The starting design is a 118-residue nanobody (VHH) that sits against a largely helical surface of a transcriptional regulator from Neisseria elongata. All structures and outcomes here come from computer prediction, and none has been measured in the lab.

Target, possibly one domain of the protein: MLNFQERILELSEYCANELGRQRVIAEKIGVSSAYMNQMVTGHRPIPVEYCARIEQATEGMVSRQEMRPSDWHEIWPELLEAWR

Starting nanobody: QVQLQESGGGLVQAGGSLRLSCAASGTTRRINVMGWYRQAPGKEREFVATIWLQGVTLYADSVKGRFTISRDNAKNTVYLQMNSLKPEDTAVYYCAVELLGLSGEPYWGQGTQVTVSS

In silico complex, binder last:
Amino acid sequence: MLNFQERILELSEYCANELGRQRVIAEKIGVSSAYMNQMVTGHRPIPVEYCARIEQATEGMVSRQEMRPSDWHEIWPELLEAWR
Amino acid sequence: QVQLQESGGGLVQAGGSLRLSCAASGTTRRINVMGWYRQAPGKEREFVATIWLQGVTLYADSVKGRFTISRDNAKNTVYLQMNSLKPEDTAVYYCAVELLGLSGEPYWGQGTQVTVSS
């Protein structure tokens, strides 16, 4: 495999890769810059209601599983069942 | 390229136990999901168990309570402890992994034979 691509990033990594990404996500999901920063730095958990919107705003580069590592399987059990 | 090496298969009498291992190499990426599938002669491959990086597990109903999946993330190795083995557990067991950060097709091992005699 010569085309190894990283498609899934932590939110903090995604925002660090290019200037303005954090601000753009905050505008798209309708949160203050301070609240967005708390989510990016891990100071606040990312609420379930924002996970799909952040995933979409990052074009899938930040996944719901990465945003909710401890409980994604309860929120979106279909992701678990795909491995049956 | 990721390489998977299964081990631990063999011949065992019904009621016995075996422990399978699968070590992944050839990647610096963390492994999101590791799992075991099996294929008996003349049958389609079937799901046995999976374990995610975060520790979540899933088991086929036919093995629940008898088999235990675990992983050692430092060694990129997944284990399957198989207890109370039955003749119907006879199959080639395949390891499968998905790398973190990559969606799509898993990598597969070559398989290890488990034979349970009565």

Numbering runs sequentially along each chain, without an antibody scheme. The binder surrounds the target's Trp83 with Val33 from CDR1, Thr50 and Trp52 from CDR2, and Glu98 and Pro106 from CDR3, while framework Tyr37 hydrogen-bonds to that tryptophan's backbone. Framework Phe47 rests on target Arg84, and CDR2 also covers target Pro69, Trp72, His73, Leu80 and Arg84. In CDR1, Arg29 forms a salt bridge with target Glu6. This is the first working design, and mutations carry forward only when they improve on it.

### Variant 1: V33Y/V56W/G101V

Three binder side chains grow. Val33 lies against target Trp83, Val56 against target His73, and Gly101 in CDR3 just grazes target Ile8.

The predicted effect is negative, and the variant has no reliable placement on the target. The added bulk may crowd the interface, but no single mutation can be blamed.

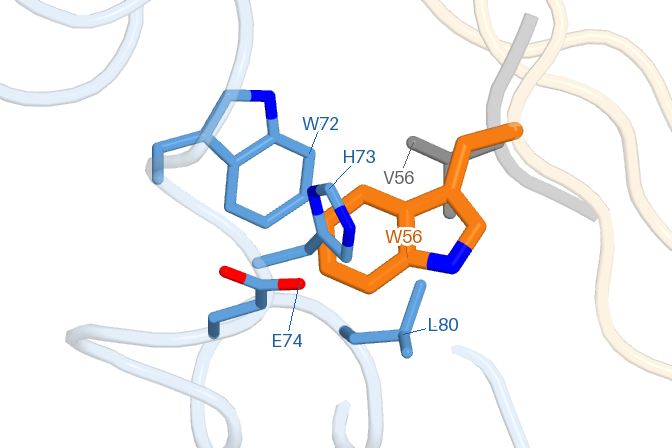
V56W is overlaid on the working design's pose, with the old side chain gray, the new one orange, and target Trp72, His73, Glu74 and Leu80 blue. In every panel, a dashed line is a polar contact in that particular model; a bond that most other predictions lack is treated as absent in the text.

### Variant 2: S103N

Ser103 in CDR3, which has no consistent contact with the target, becomes a slightly larger amide.

The prediction is essentially unchanged, so the serine stays. Asn103 finds no steady partner either. The salt bridge from binder Arg29 to target Glu6 disappears at no evident cost, suggesting that it contributes little.

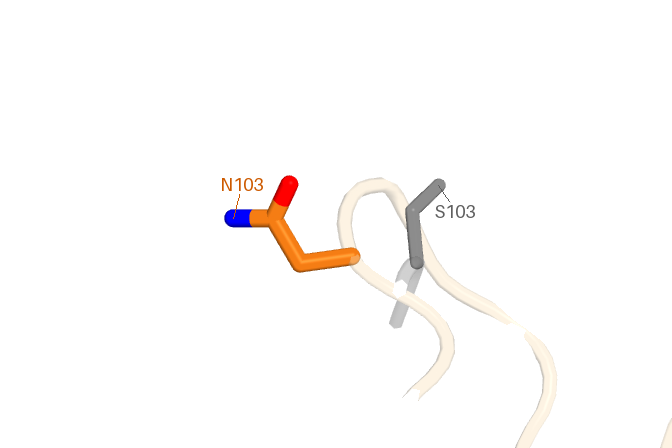
S103N is shown with the old binder overlaid on the new pose and no target residue near enough to draw.

### Variant 3: Y59H

Tyr59 in CDR2 only brushes target Arg84, and histidine puts a smaller, more polar ring there.

The predicted effect is neutral, and the mutation is not kept. His59 makes the same glancing contact, so the exact ring probably matters little.

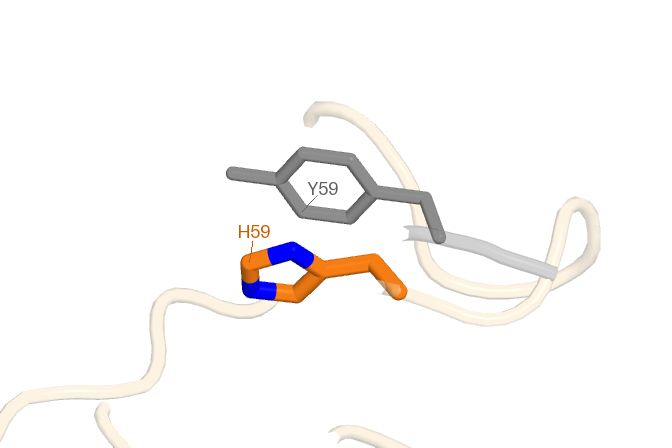
Y59H is shown with no target residue within drawing range.

### Variant 4: L58F/Y59H/Y107W

The same histidine now comes with two larger aromatics. Leu58 in CDR2 rests on target Leu80 and Arg84, while Tyr107 in CDR3 has no regular partner.

Together they have a negative predicted effect, and the pose becomes uncertain. Since Y59H is neutral alone, suspicion falls on the other two. A rigid phenyl ring may fit poorly where leucine sits, though Trp107 could also be responsible.

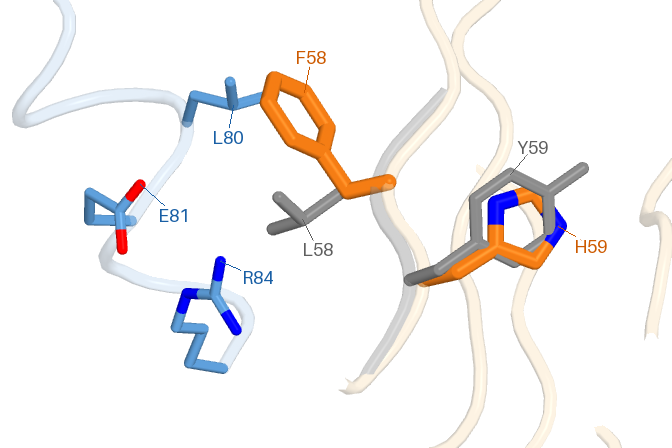
L58F and Y59H are overlaid on the working design's pose beside target Leu80, Glu81 and Arg84.

### Variant 5: S103F

The binder's unengaged Ser103 is replaced by a large hydrophobic ring.

This makes no appreciable predicted difference, and the working design stands. Phe103 gains no lasting contact, and a hydrophobic side chain generally needs a surface to bury against before it can help.

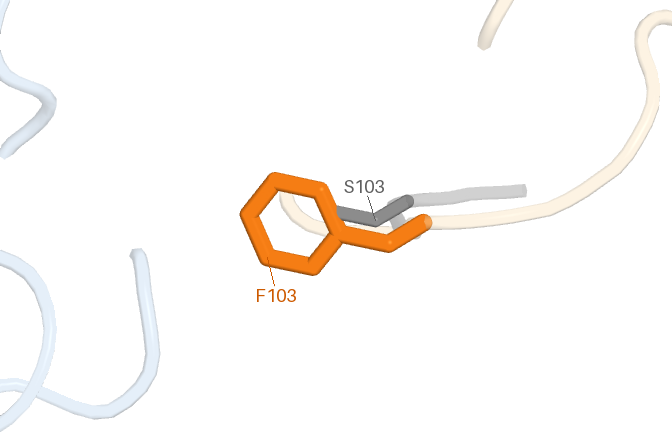
S103F appears with the old binder superimposed on the new pose and no target residue close enough to show.

### Variant 6: L100E

Leu100 in CDR3 makes no steady contact with the target. Glutamate turns it into a charged position.

The effect is predicted to be negative, with no dependable pose. Target Glu66 is nearby in the starting complex, so repulsion between two carboxylates is a plausible cause.

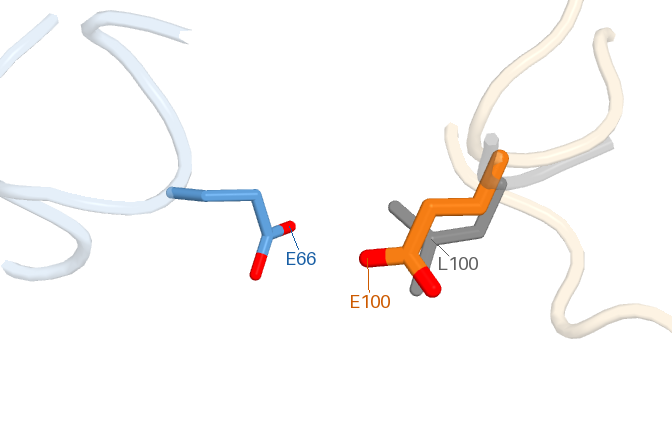
L100E is placed on the working design's pose near target Glu66.

### Variant 7: V33E/Y59I/E98R

Binder Val33 and Glu98 both touch target Trp83, and here one gains a charge while the other has its charge reversed. Tyr59, at the fringe of target Arg84, becomes isoleucine.

The combination comes out negative in the prediction, and its contacts cannot be assigned with confidence. Burying glutamate against an indole ring would be costly, which may contribute, but the three effects cannot be separated.

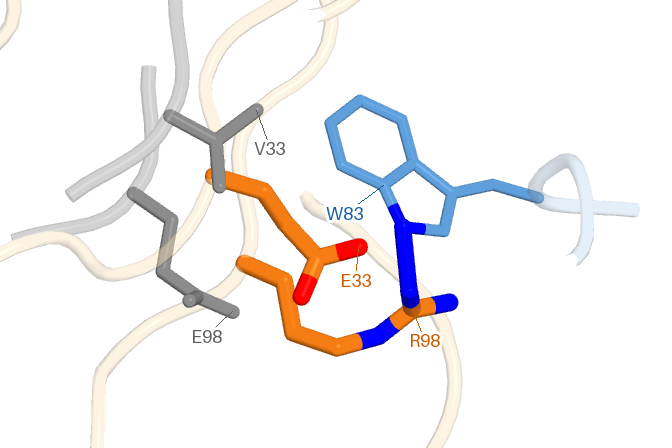
V33E and E98R are shown with target Trp83.

### Variant 8: V33S/L99I/L100I

Binder Val33, on target Trp83, becomes small and polar. Leu99 and Leu100 in CDR3, neither in regular contact with the target, become their beta-branched isomer.

The predicted effect is negative, and no clear binding arrangement emerges. Serine may leave the tryptophan with less hydrophobic cover, or the isoleucines may alter the shape of CDR3.

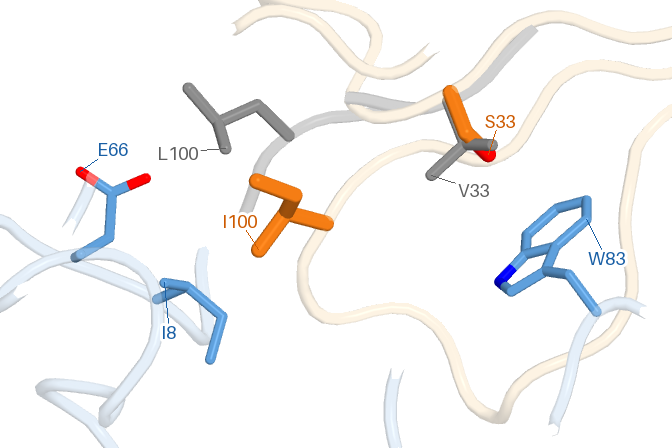
L100I and V33S are overlaid on the working design's pose with target Ile8, Glu66 and Trp83.

### Variant 9: G101N

Gly101 in CDR3, in faint contact with target Ile8, receives a polar side chain.

This has a negative predicted effect and leaves the pose unresolved. Glycine fits tight spaces and allows unusual backbone angles, and the loop may need either property. That raises the possibility that G101V contributes to the result of variant 1.

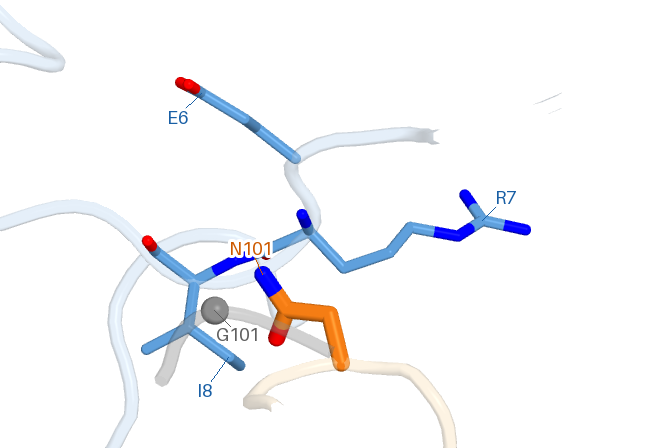
G101N is placed on the working design's pose beside target Glu6, Arg7 and Ile8.

### Variant 10: S103T

Binder Ser103, with no steady target partner, keeps its hydroxyl and gains a methyl group.

The prediction stays about level, so serine is retained. Thr103 is likewise unengaged. With asparagine, phenylalanine and threonine all neutral, this position appears to lie outside the interface.

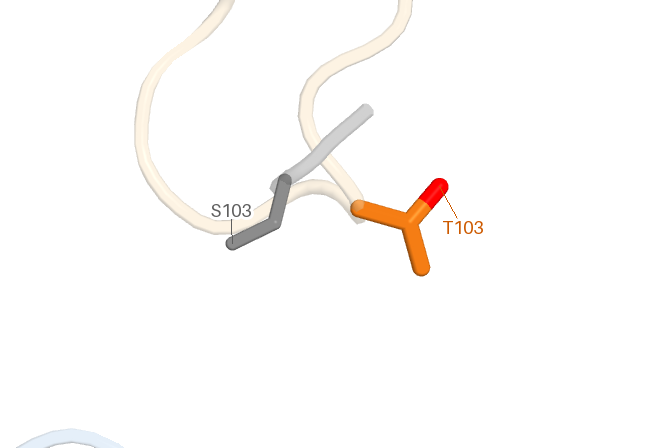
S103T is shown with the old binder fitted onto the new pose and no target residue in drawing range.

### Variant 11: T50Y

Thr50 in CDR2 is one of the residues lining target Trp83. Tyrosine keeps a hydroxyl but mounts it on a much larger side chain.

The predicted effect is negative, and the binder cannot be placed reliably. Aromatic rings can pack well with tryptophan, but there is probably no room for another one here.

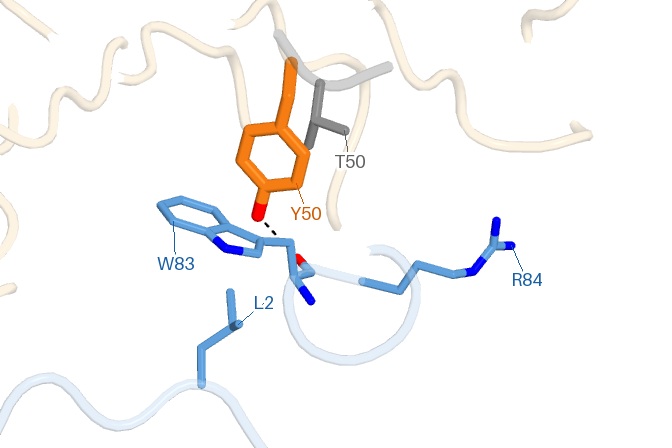
T50Y is shown with target Leu2, Trp83 and Arg84.

### Variant 12: L100N

Leu100 in CDR3, which lacks a consistent contact, becomes an uncharged polar residue of similar size.

The predicted effect is positive, and this variant becomes the working design. Asn100 settles against target Gly60. Binder Asn32 and Leu53 now touch target Ile8, and binder Leu102 reaches target Gln56, while the Arg29 salt bridge to target Glu6 is lost.

A compact amide may suit the exposed backbone of this target loop, offering polarity without the charge that L100E brings near target Glu66. The other new contacts suggest that the benefit extends to how the neighbouring binder loops sit.

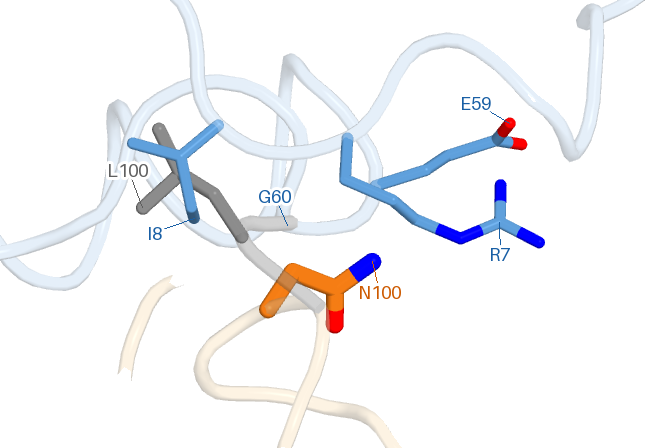
L100N is shown with the old binder overlaid on the new pose, near target Arg7, Ile8, Glu59 and Gly60.

### Variant 13: L58G/V97R/P106H

On the L100N background, binder Leu58 loses the side chain that meets target Leu80 and Arg84. In CDR3, Val97 has no steady target contact, and Pro106 now only skims target Trp83.

The predicted effect is strongly negative, with no trustworthy pose. Lost leucine packing is one likely cost, although arginine at 97 or removal of the proline could also disturb CDR3.

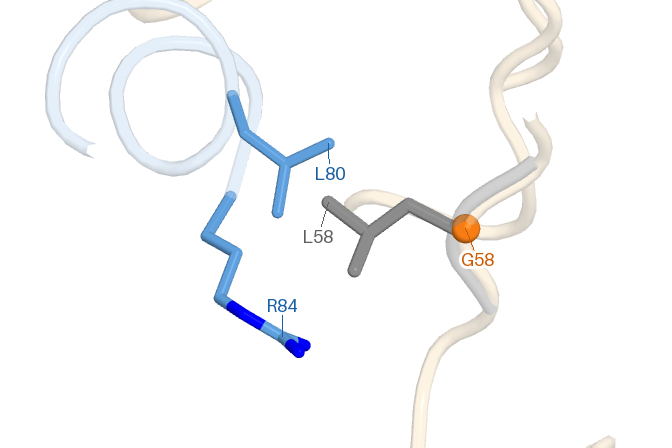
L58G is overlaid on the working design's pose with target Leu80 and Arg84.

### Variant 14: T27N/V97K/N100Y

Neither Thr27 in CDR1 nor Val97 in CDR3 regularly touches the target. Binder Asn100, against target Gly60, becomes a bulky aromatic.

A large negative effect is predicted, and the placement is uncertain. Tyrosine may undo the fit that asparagine provides. This variant and the previous one also both put a positive charge at 97, but neither tests it alone.

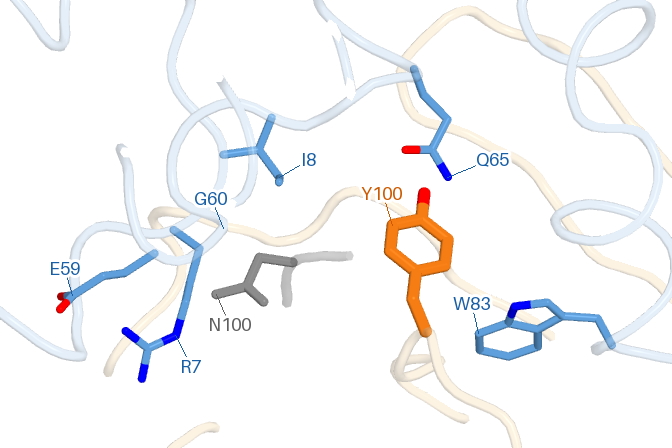
N100Y is placed on the working design's pose among target Arg7, Ile8, Glu59, Gly60, Gln65 and Trp83.

### Variant 15: V33F

Binder Val33, against target Trp83, stays hydrophobic but grows into phenylalanine.

The prediction turns sharply negative, and no well-defined complex results. As the only isolated mutation at 33, this is the clearest sign that space beside the tryptophan is probably limited. The variants carrying tyrosine, glutamate or serine are consistent with a preference for a small hydrophobic residue, though each has other mutations.

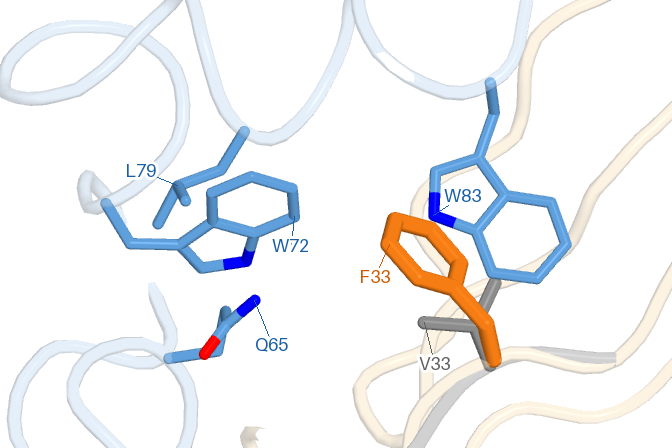
V33F is overlaid on the working design's pose with target Gln65, Trp72, Leu79 and Trp83.

### Variant 16: L53R/A96V/E98Q

Leu53 in CDR2 rests on target Ile8. In CDR3, Ala96 scarcely reaches target Trp83, while Glu98 lies against it.

The predicted effect is strongly positive, and all three mutations join L100N in the working design. The pose shifts, and Arg53 forms salt bridges with target Glu10 and Glu66. Val96 now packs against Trp83, and Gln98 keeps its contact there.

Elsewhere, binder Arg30 meets target Glu10 and hydrogen-bonds to the backbone of target Met61. Binder Gln54 trades a hydrogen bond with target Glu66 for one with target Trp72. The packing of binder Asn32 on target Ile8 and of binder Asn100 on target Gly60 is lost.

Arginine plausibly complements the acidic patch, valine may fill a small gap by the tryptophan, and glutamine should be easier to bury than glutamate. None is tested alone, so the credit belongs to the set.

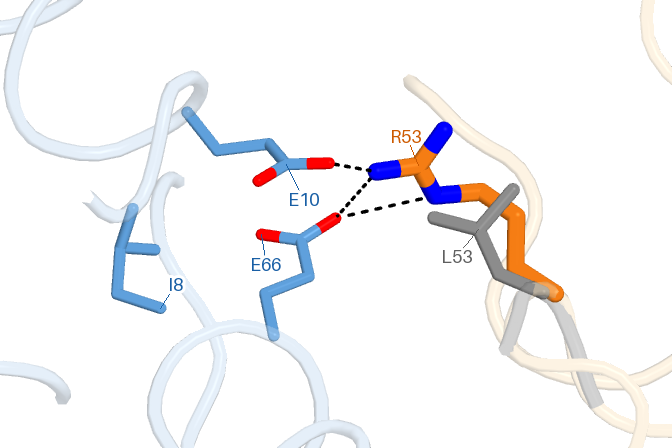
L53R is shown with target Ile8, Glu10 and Glu66.

### Variant 17: G101S

In the shifted pose, binder Gly101 makes a backbone-to-backbone hydrogen bond with target Gly60. Serine adds a small polar side chain.

The predicted effect is strongly negative, so glycine stays. Ser101 does hydrogen-bond to target Glu55 and touch target Ser63. Binder Arg30 also gains a salt bridge to target Glu13, and binder Trp52 and Asn100 meet target Gln65 and Gly60, respectively.

However, Arg30 loses its contacts with target Glu10 and Met61, and binder Arg53 loses its salt bridge to Glu10. A side chain at 101 seems to rearrange the interface, and the new contacts apparently fail to repay those losses. This fits the poor result with asparagine at the same position.

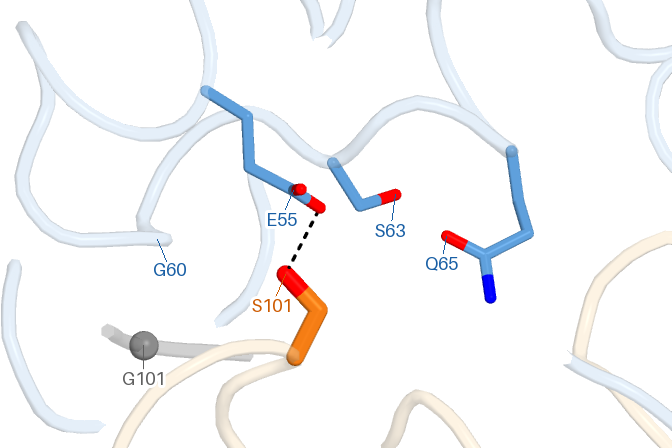
G101S is shown with the old binder overlaid on the new pose, beside target Glu55, Gly60, Ser63 and Gln65.

### The resulting design

The best design is variant 16, which carries L53R/A96V/E98Q/L100N relative to the start. It is predicted to be far better than the starting nanobody, and its interface is modelled with confidence.

Final sequence: QVQLQESGGGLVQAGGSLRLSCAASGTTRRINVMGWYRQAPGKEREFVATIWRQGVTLYADSVKGRFTISRDNAKNTVYLQMNSLKPEDTAVYYCVVQLNGLSGEPYWGQGTQVTVSS

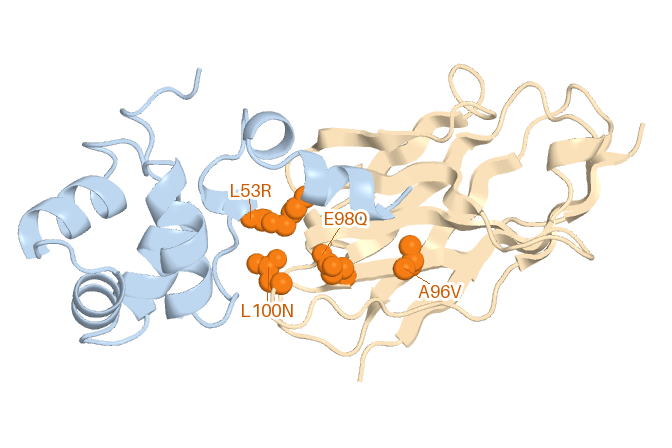
The whole final complex is shown with the target pale blue, the binder pale orange, and side chains that differ from the start as orange spheres.

The predictions favor a binder that encloses target Trp83 in a snug, uncharged pocket. Binder Tyr37, Phe47 and Trp52 supply aromatic walls, with compact Val33, Thr50 and Val96 and neutral Gln98 completing the lining. Alongside it, binder Gln54, Val56 and Leu58 cover the target surface around Trp72, His73, Leu80 and Arg84.

They also favor positive charge facing target Glu10 and Glu66, supplied by binder Arg30 and Arg53. Against the target's loop, CDR3 does best with a small neutral amide followed by glycine. In the final model, Asn100 hydrogen-bonds to target Glu66 and the Met61 backbone, Gly101 pairs with the backbone of target Gly60, and Leu102 lies across target Gln56, Glu59 and Gly60.

On the binder, the predictions argue against large aromatics at 33 or 50, negative charge at 100, and replacing Gly101. Changes at 58 and positive charge at 97 are suspect, though only from combined mutations. Position 103 tolerates every substitution tried and gains from none.